# Designing a minibinder against an MmcQ/YjbR family protein

The target is an MmcQ/YjbR family DNA-binding protein from Oscillospiraceae.

Target sequence: MDFRSPDRDAVLNHAEEAFGDQPEYLWMKFPRDAVLRHRDNAKWYALVLEVPRCKVGLEGEGMVDILDVKCDPILIGSLLHERGFRPAYHMNKANWITILLDGSLPEDQVFDLLHLSFELTRKKR

Starting binder sequence: MLTVEDVKKYLKKLISKDDAREFIIVLQSFYDDFDVDDPNEKFTVKEVKKFLKEGAGYTDEQIKDLN

A model of the two together, with the target as the first chain:
Amino acid sequence: MDFRSPDRDAVLNHAEEAFGDQPEYLWMKFPRDAVLRHRDNAKWYALVLEVPRCKVGLEGEGMVDILDVKCDPILIGSLLHERGFRPAYHMNKANWITILLDGSLPEDQVFDLLHLSFELTRKKR
Amino acid sequence: MLTVEDVKKYLKKLISKDDAREFIIVLQSFYDDFDVDDPNEKFTVKEVKKFLKEGAGYTDEQIKDLN
Repeated sequence: MDFRSPDRDAVLNHAEEAFGDQPEYLWMKFPRDAVLRHRDNAKWYALVLEVPRCKVGLEGEGMVDILDVKCDPILIGSLLHERGFRPAYHMNKANWITILLDGSLPEDQVFDLLHLSFELTRKKR
Repeated sequence: MLTVEDVKKYLKKLISKDDAREFIIVLQSFYDDFDVDDPNEKFTVKEVKKFLKEGAGYTDEQIKDLN
């Protein structure tokens, strides 16, 4: 049996279940592109985008889904050695990382990184 | 020194209108990096160039006219 890897729907559903957040769709030309952000401080903690494979260093034609999350720079340095991670697509490469939603990464790892981004960006009292 | 509006105007010049997704994401990334809460905040040219080069991935040639 193969391990489970999340697709875009699994990521968005998990954010609703874990954080109570609904995705926002900001681009008419890119209606599948979703932003997740905190309701209290409006900070973005994740983007779920459909991008050309060539834009994230993948071979072949066509599109791939990605997840951008905020991430500690030291952890970014480690993760970029692993398959399934890329320098951040459009977000600051020093503080964000791109996660490929292409079947290569286990669900637990993807959700752990989403939770870390949520915590890094939340309002602290 | 550059204001938030100066940075926004520069990004509009730097990023093609055909790249509306890129402009919004890069601008949000700037707000995130600098923790911008006050529209009157000011930034050095050096800080903004570092963000554009190291964060957003533009080359020195692309951003050389920011002053």

All structures and binding outcomes described here are computed predictions, not measurements.

## Alanine 56 to serine

Predicted affinity after this swap stands far above that of the starting design. In the binder's third helix, Ala56 only grazes target Lys93, and serine makes no lasting contact. The benefit may be indirect: binder Asp19 gains hydrogen bonds to target Tyr89 and His90, although binder Ile24 loses contact with target Trp27. This candidate becomes the baseline, the design on which further swaps are made.

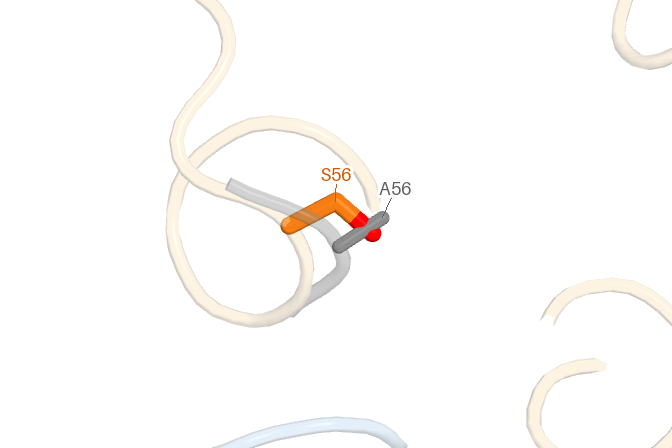
Alanine 56 to serine, with the old side chain gray and the new one orange; target residues, blue in these close-ups, are too distant to appear here. Each close-up shows one of several predicted models, with close polar atoms joined by dashes; the discussion ignores those that don't recur across predictions.

## Alanine 20 to proline

Introducing proline here is expected to leave binding about the same. Ala20, in the loop before the binder's second helix, brushes target Trp27 and Phe30. Proline rests its ring against Phe30, a reasonable nonpolar pairing that brings no clear benefit. The baseline keeps alanine.

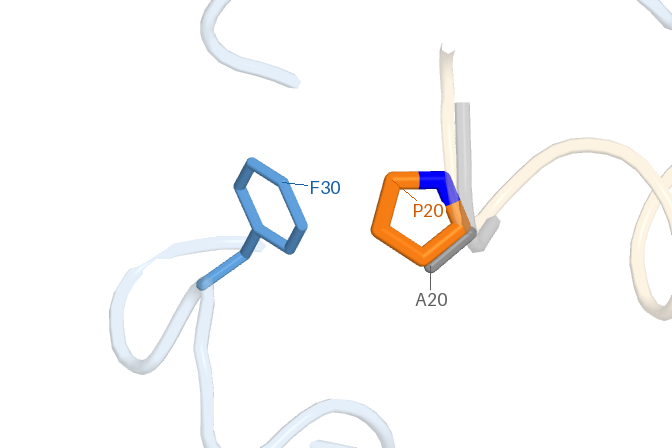
Alanine 20 to proline, beside target Phe30.

## Glutamate 22 to alanine

Our model estimates that this swap makes little difference to binding. Both side chains lie against target His90 from the binder's second helix, and binder Ile24 regains its contact with target Trp27. The glutamate's charge appears dispensable, but the baseline is unchanged.

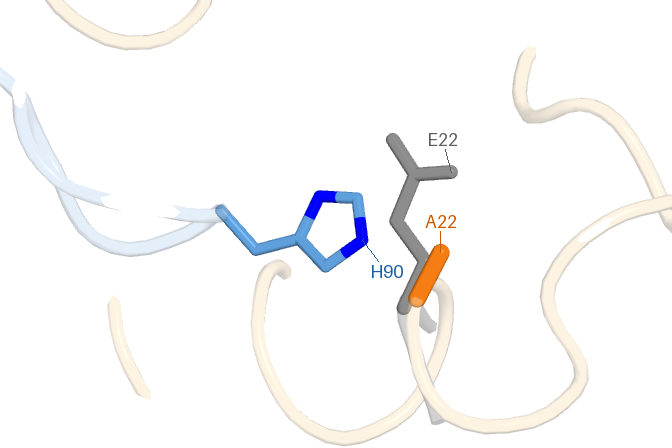
Glutamate 22 to alanine, beside target His90.

## Arginine 21 to asparagine, isoleucine 24 to leucine, serine 29 to glutamate and aspartate 32 to glycine

Predicted affinity after these second-helix swaps falls far below the baseline's, and the candidate has no reliable docking position. In the baseline, binder Arg21 lies against target Trp27 and Phe30, forms a salt bridge with target Asp33, and hydrogen bonds to the target's Glu50 backbone. Binder Ile24 touches target Trp44, binder Ser29 meets target Met91 and Asn92, and binder Asp32 pairs with target Lys70 and Trp96. Removing both salt-bridging side chains is plausibly costly, but no single swap can be blamed.

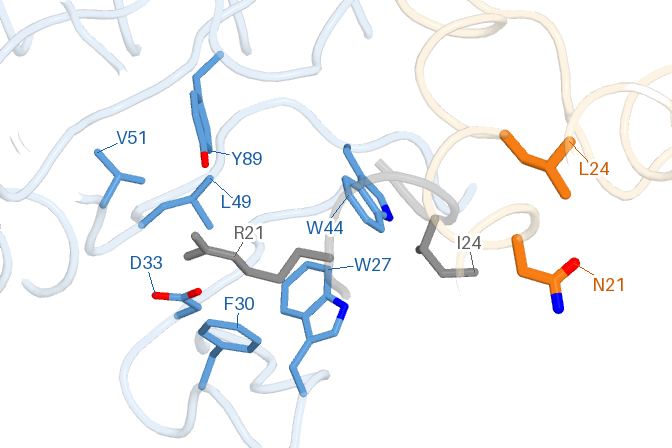
Arginine 21 to asparagine and isoleucine 24 to leucine, overlaid on the earlier pose near target Trp27, Phe30, Asp33 and Trp44.

## Isoleucine 25 to arginine

Introducing arginine at this position is predicted to lower binding sharply. Ile25 projects from the binder's second helix into a largely nonpolar pocket formed by target Trp27, Leu47, His90 and Met91. The model cannot place the candidate with confidence, probably because burying a charge there is unfavorable. Isoleucine stays.

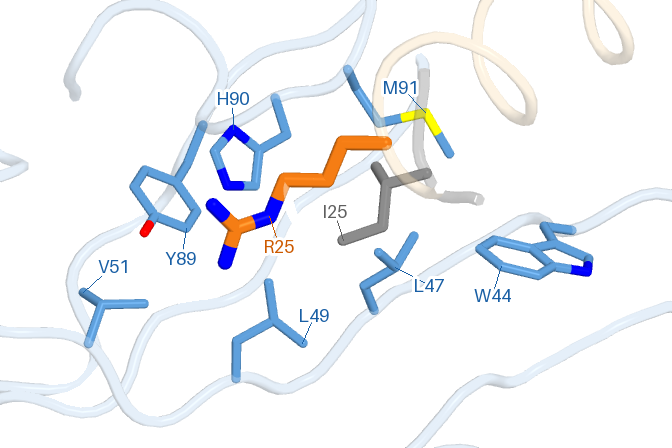
Isoleucine 25 to arginine, overlaid on the earlier pose near target Leu47, Leu49, His90 and Met91.

## Glutamine 28 to glutamate, serine 29 to proline, aspartate 33 to serine and glutamate 54 to asparagine

Our model estimates that these swaps greatly diminish binding, leaving the arrangement of the complex uncertain. In the baseline, binder Gln28 contacts target Trp44, while binder Ser29, Asp33 and, faintly, Glu54 meet the target loop around Asn92. A proline in the middle of the second helix could disrupt its backbone hydrogen bonding, though that effect is not isolated. The set is discarded.

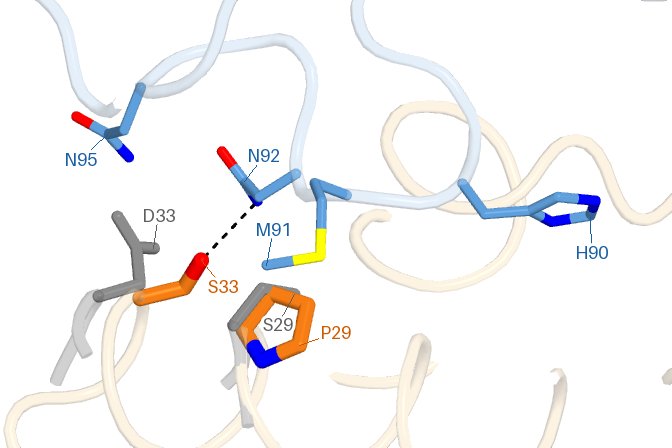
Serine 29 to proline and aspartate 33 to serine, near target Met91, Asn92 and Asn95.

## Aspartate 19 to asparagine, isoleucine 24 to leucine, isoleucine 25 to phenylalanine and tyrosine 31 to phenylalanine

Computed affinity after these swaps stands well below the baseline's, with no dependable pose. Asparagine removes the charge from binder Asp19, the partner of target Tyr89 and His90, and a rigid ring at binder position 25 may crowd the pocket. Binder Ile24 had touched target Trp44, whereas binder Tyr31 had no persistent contact. The effects cannot be separated, and none of the swaps is kept.

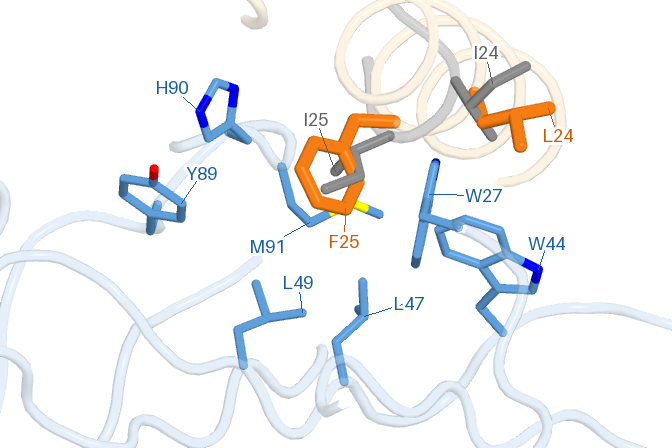
Isoleucine 25 to phenylalanine and isoleucine 24 to leucine, near target Trp27, Trp44, Leu47 and Met91.

## Isoleucine 25 to methionine

Introducing methionine is predicted to raise binding. Binder Met25 retains the contacts with target Trp27, Leu47, His90 and Met91 and also reaches Leu49. A long, flexible, uncharged side chain seems to fill this pocket better, even though binder Asp32 loses its hydrogen bond to target Trp96. This candidate becomes the baseline.

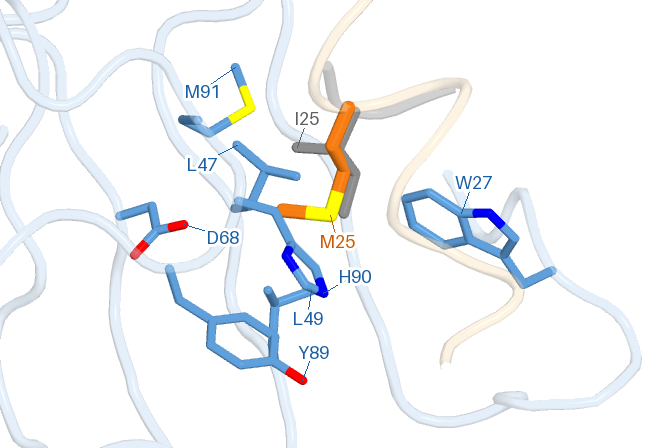
Isoleucine 25 to methionine, among target Trp27, Leu47, Leu49, His90 and Met91.

## Serine 56 to valine

Our model estimates that valine here weakens binding severely. The contacts do not explain why. Binder Val56 gains a backbone hydrogen bond to target Lys93, binder Met25 reaches target Tyr89, and the bond to target Trp96 returns, while binder Ser29 stops packing against target Asn92. Since serine outperforms both alanine and valine, a small polar residue may suit this part of the third helix. Serine stays.

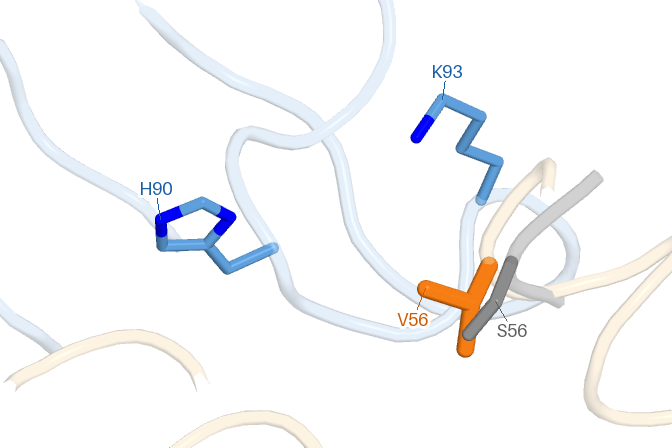
Serine 56 to valine, near target His90 and Lys93.

## Isoleucine 24 to phenylalanine, glutamine 28 to asparagine, phenylalanine 51 to arginine and glycine 55 to phenylalanine

Predicted affinity after these swaps lies far below the baseline's, and no convincing complex emerges. Binder Ile24 and Gln28 had rested on target Trp44. In the third helix, binder Phe51 had covered target Asn92, and binder Gly55 had formed a backbone-to-backbone hydrogen bond with target Lys93. A bulky ring replacing glycine might obstruct that close approach, but any of the swaps could contribute. All are dropped.

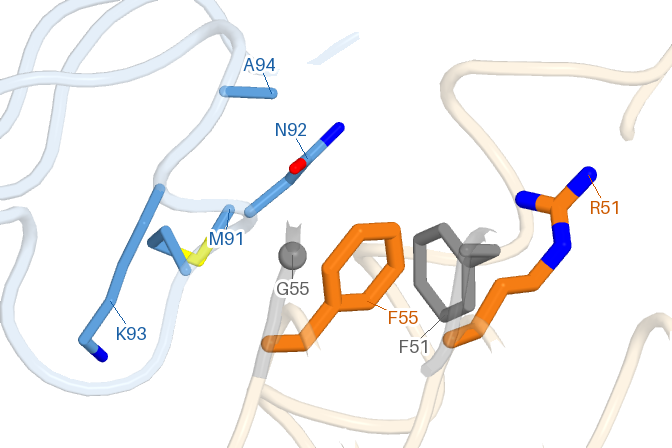
Glycine 55 to phenylalanine and phenylalanine 51 to arginine, near target Met91, Asn92, Lys93 and Ala94.

## Arginine 21 to isoleucine

Introducing isoleucine here is expected to lower binding substantially. Binder Ile21 still touches target Trp27, Phe30 and Asp33, but cannot form the arginine's salt bridge with that aspartate or its hydrogen bonds to target Tyr89 and the Glu50 backbone. Binder Asp19 also loses its hold on target Tyr89 and His90. Nonpolar packing alone appears insufficient, and arginine remains.

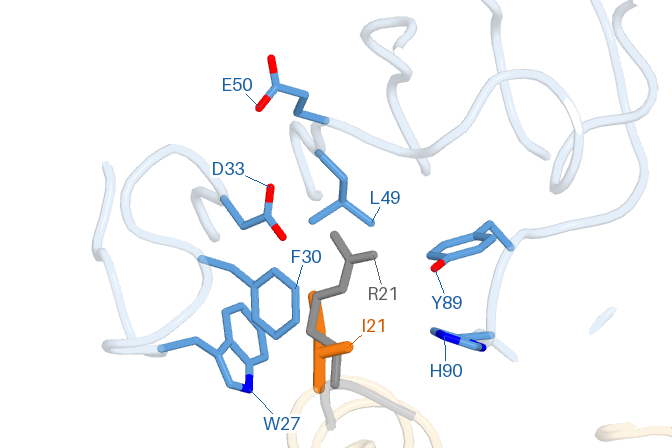
Arginine 21 to isoleucine, near target Trp27, Phe30, Asp33, Glu50 and Tyr89.

## Alanine 20 to proline, with Met25 present

Our model estimates that this swap again leaves binding essentially unchanged. Binder Pro20 settles against target Phe30 as before, and binder Asp32 recovers its hydrogen bond to target Trp96. Neither contact yields a clear gain, so the baseline stands.

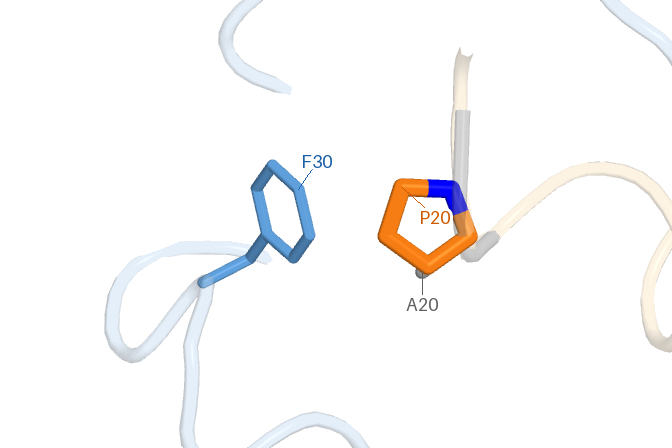
Alanine 20 to proline, next to target Phe30.

## Aspartate 19 to serine

Predicted affinity after this swap stands below the baseline's. From its loop, binder Asp19 hydrogen bonds to target Tyr89 and His90 and packs against the histidine. Serine keeps none of these contacts, presumably because its short, neutral side chain cannot replace a carboxylate. Aspartate is retained.

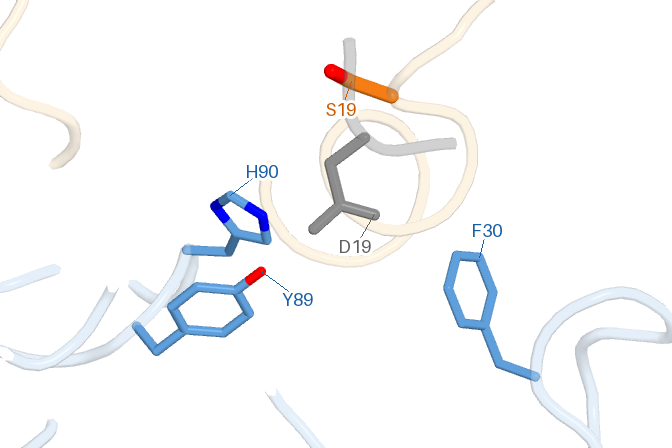
Aspartate 19 to serine, near target Phe30, Tyr89 and His90.

## Aspartate 35 to glutamate

Introducing glutamate here is predicted to leave binding intact. Binder Asp35, in the loop after the second helix, forms a salt bridge with target Lys43 that the longer glutamate does not maintain. Either that bridge contributes little, or the returning hydrogen bond between binder Asp32 and target Trp96 compensates. The baseline keeps aspartate.

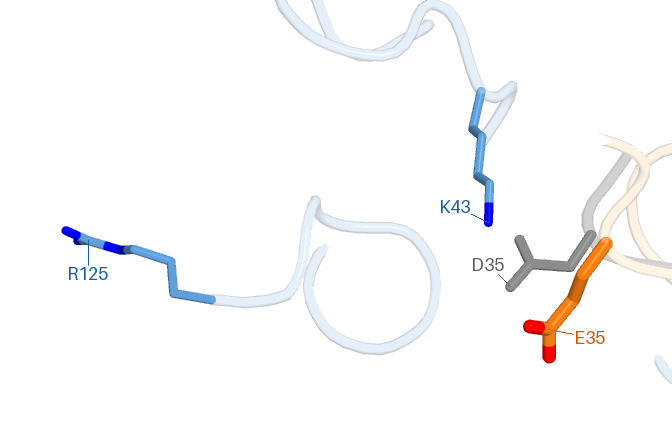
Aspartate 35 to glutamate, near target Lys43 and Arg125.

## Glutamate 22 to arginine, methionine 25 to asparagine, glutamine 28 to glutamate and aspartate 32 to glutamate

Our model estimates that these swaps sharply reduce binding, and it finds no trustworthy pose. They alter the binder residues facing target His90, the nonpolar pocket, Trp44 and Lys70, respectively. A short, polar asparagine seems a poor replacement for binder Met25, although the combination prevents a firm attribution. The candidate is set aside.

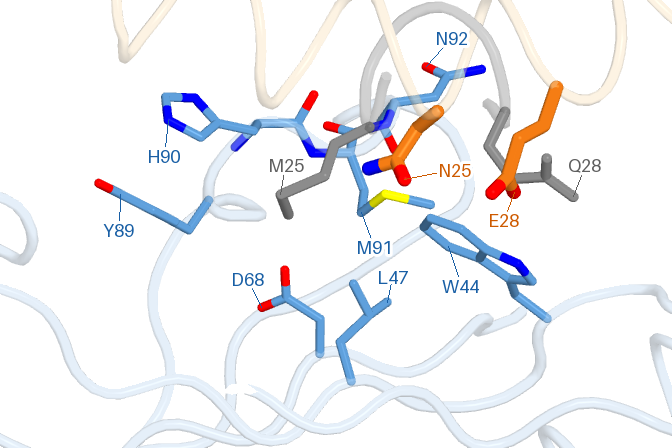
Methionine 25 to asparagine and glutamine 28 to glutamate, overlaid on the earlier pose near target Trp44, Leu47, His90 and Met91.

## Valine 26 to lysine

Computed affinity after this swap drops far below the baseline's. Val26, in the binder's second helix, scarcely reaches target His90, whereas lysine packs against it. That added contact does not account for the loss; the charge may be unwelcome, or valine may support the binder's own fold. Valine stays.

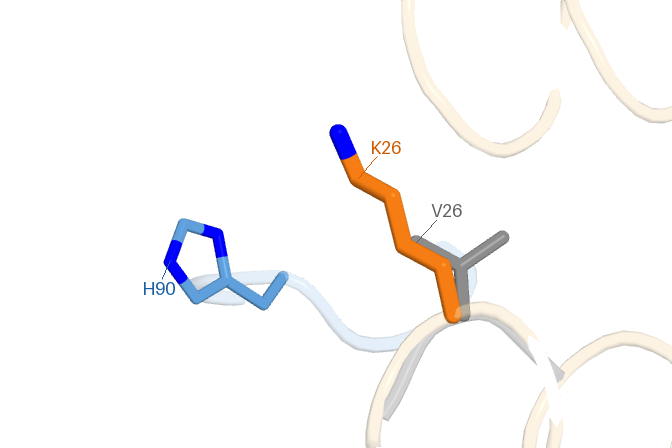
Valine 26 to lysine, beside target His90.

## Arginine 21 to tryptophan

Introducing tryptophan here is expected to lower binding drastically, and the candidate cannot be docked reliably. An indole ring might seem suited to target Trp27 and Phe30, but it offers no positive charge to target Asp33. Together with the isoleucine result, this suggests that the site needs arginine's charge and hydrogen bonding. The baseline is unchanged.

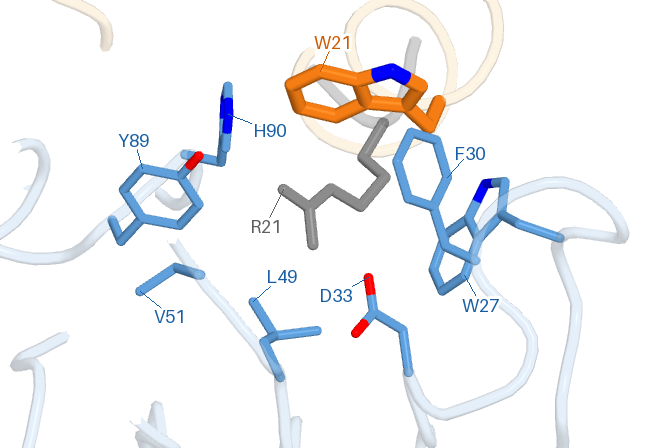
Arginine 21 to tryptophan, near target Trp27, Phe30, Asp33 and Tyr89.

## Alanine 20 to proline, isoleucine 24 to proline, glutamine 28 to glutamate and aspartate 33 to serine

Our model estimates that these swaps together boost binding. Binder Pro20 rests on target Phe30, and binder Pro24 contacts target Trp27 where isoleucine had touched Trp44. Position 24 lies near the start of the second helix, where proline is more easily accommodated. Binder Glu28 stays against target Trp44, adds a hydrogen bond to its backbone and reaches target Met91. Binder Ser33 hydrogen bonds to target Asn92, where aspartate had bonded to Asn95. Elsewhere, binder Asp32 regains its bond to target Trp96, and binder Asp19 loses its packing on target His90.

Pro20 is neutral alone, and Glu28 and Ser33 also occur in poorly scoring combinations, so the credit belongs to the group. All four swaps enter the baseline.

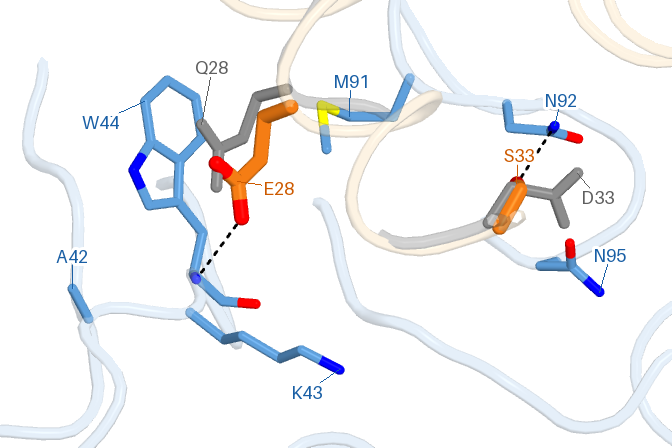
Glutamine 28 to glutamate and aspartate 33 to serine, near target Trp44, Met91, Asn92 and Asn95.

## Phenylalanine 51 to glutamine

Predicted affinity after this swap stands below the baseline's. Binder Gln51 hydrogen bonds to target Asn92 instead of packing against it, and binder Ser29 gains contact with target Met91. The ring's broad surface, or its support of the binder's fold, seems worth more than the new bond. Phenylalanine remains.

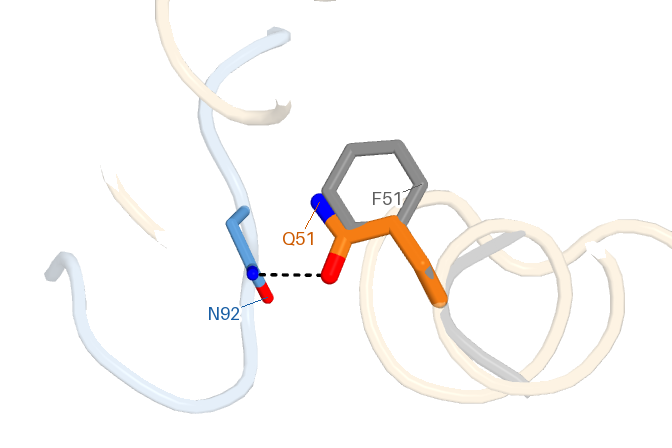
Phenylalanine 51 to glutamine, beside target Asn92.

## The resulting design and what the target favors

The best design carries Pro20, Pro24, Met25, Glu28, Ser33 and Ser56. It has a confidently modelled interface and is predicted to bind far better than the starting design.

Final binder sequence: MLTVEDVKKYLKKLISKDDPREFPMVLESFYDSFDVDDPNEKFTVKEVKKFLKEGSGYTDEQIKDLN

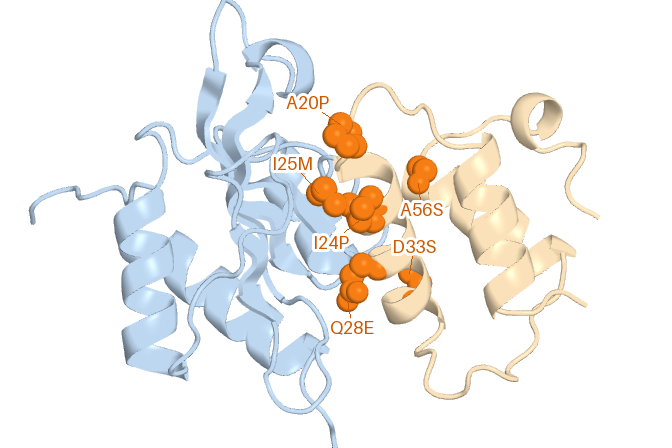
The final complex, with the target pale blue, the binder pale orange and the side chains that differ from the start as orange spheres.

The predictions favor an interface built on the binder's second helix. Position 21 calls for arginine, which combines packing on target Trp27 and Phe30 with a salt bridge to target Asp33. Position 25 calls for a flexible nonpolar side chain, with methionine the best of those tried in the pocket lined by target Leu47, Leu49 and Met91. Around these anchors, the model prefers binder Asp19 facing target Tyr89 and His90, binder Phe51 against target Asn92, and serine at binder position 56.

Binder Pro20, Pro24, Glu28 and Ser33 are favored as a set. Binder Ser29, Asp32 and Gly55 contact target Asn92, Lys70 and Lys93, respectively, but are never changed alone, so their importance is less certain. Binder positions 22 and 35 tolerate the swaps tried singly.

The predictions argue against nonpolar replacements for binder Arg21, positive charge at binder positions 25 and 26, valine at 56 and probably proline in the middle of the second helix. They also show that an added contact need not improve modelled binding.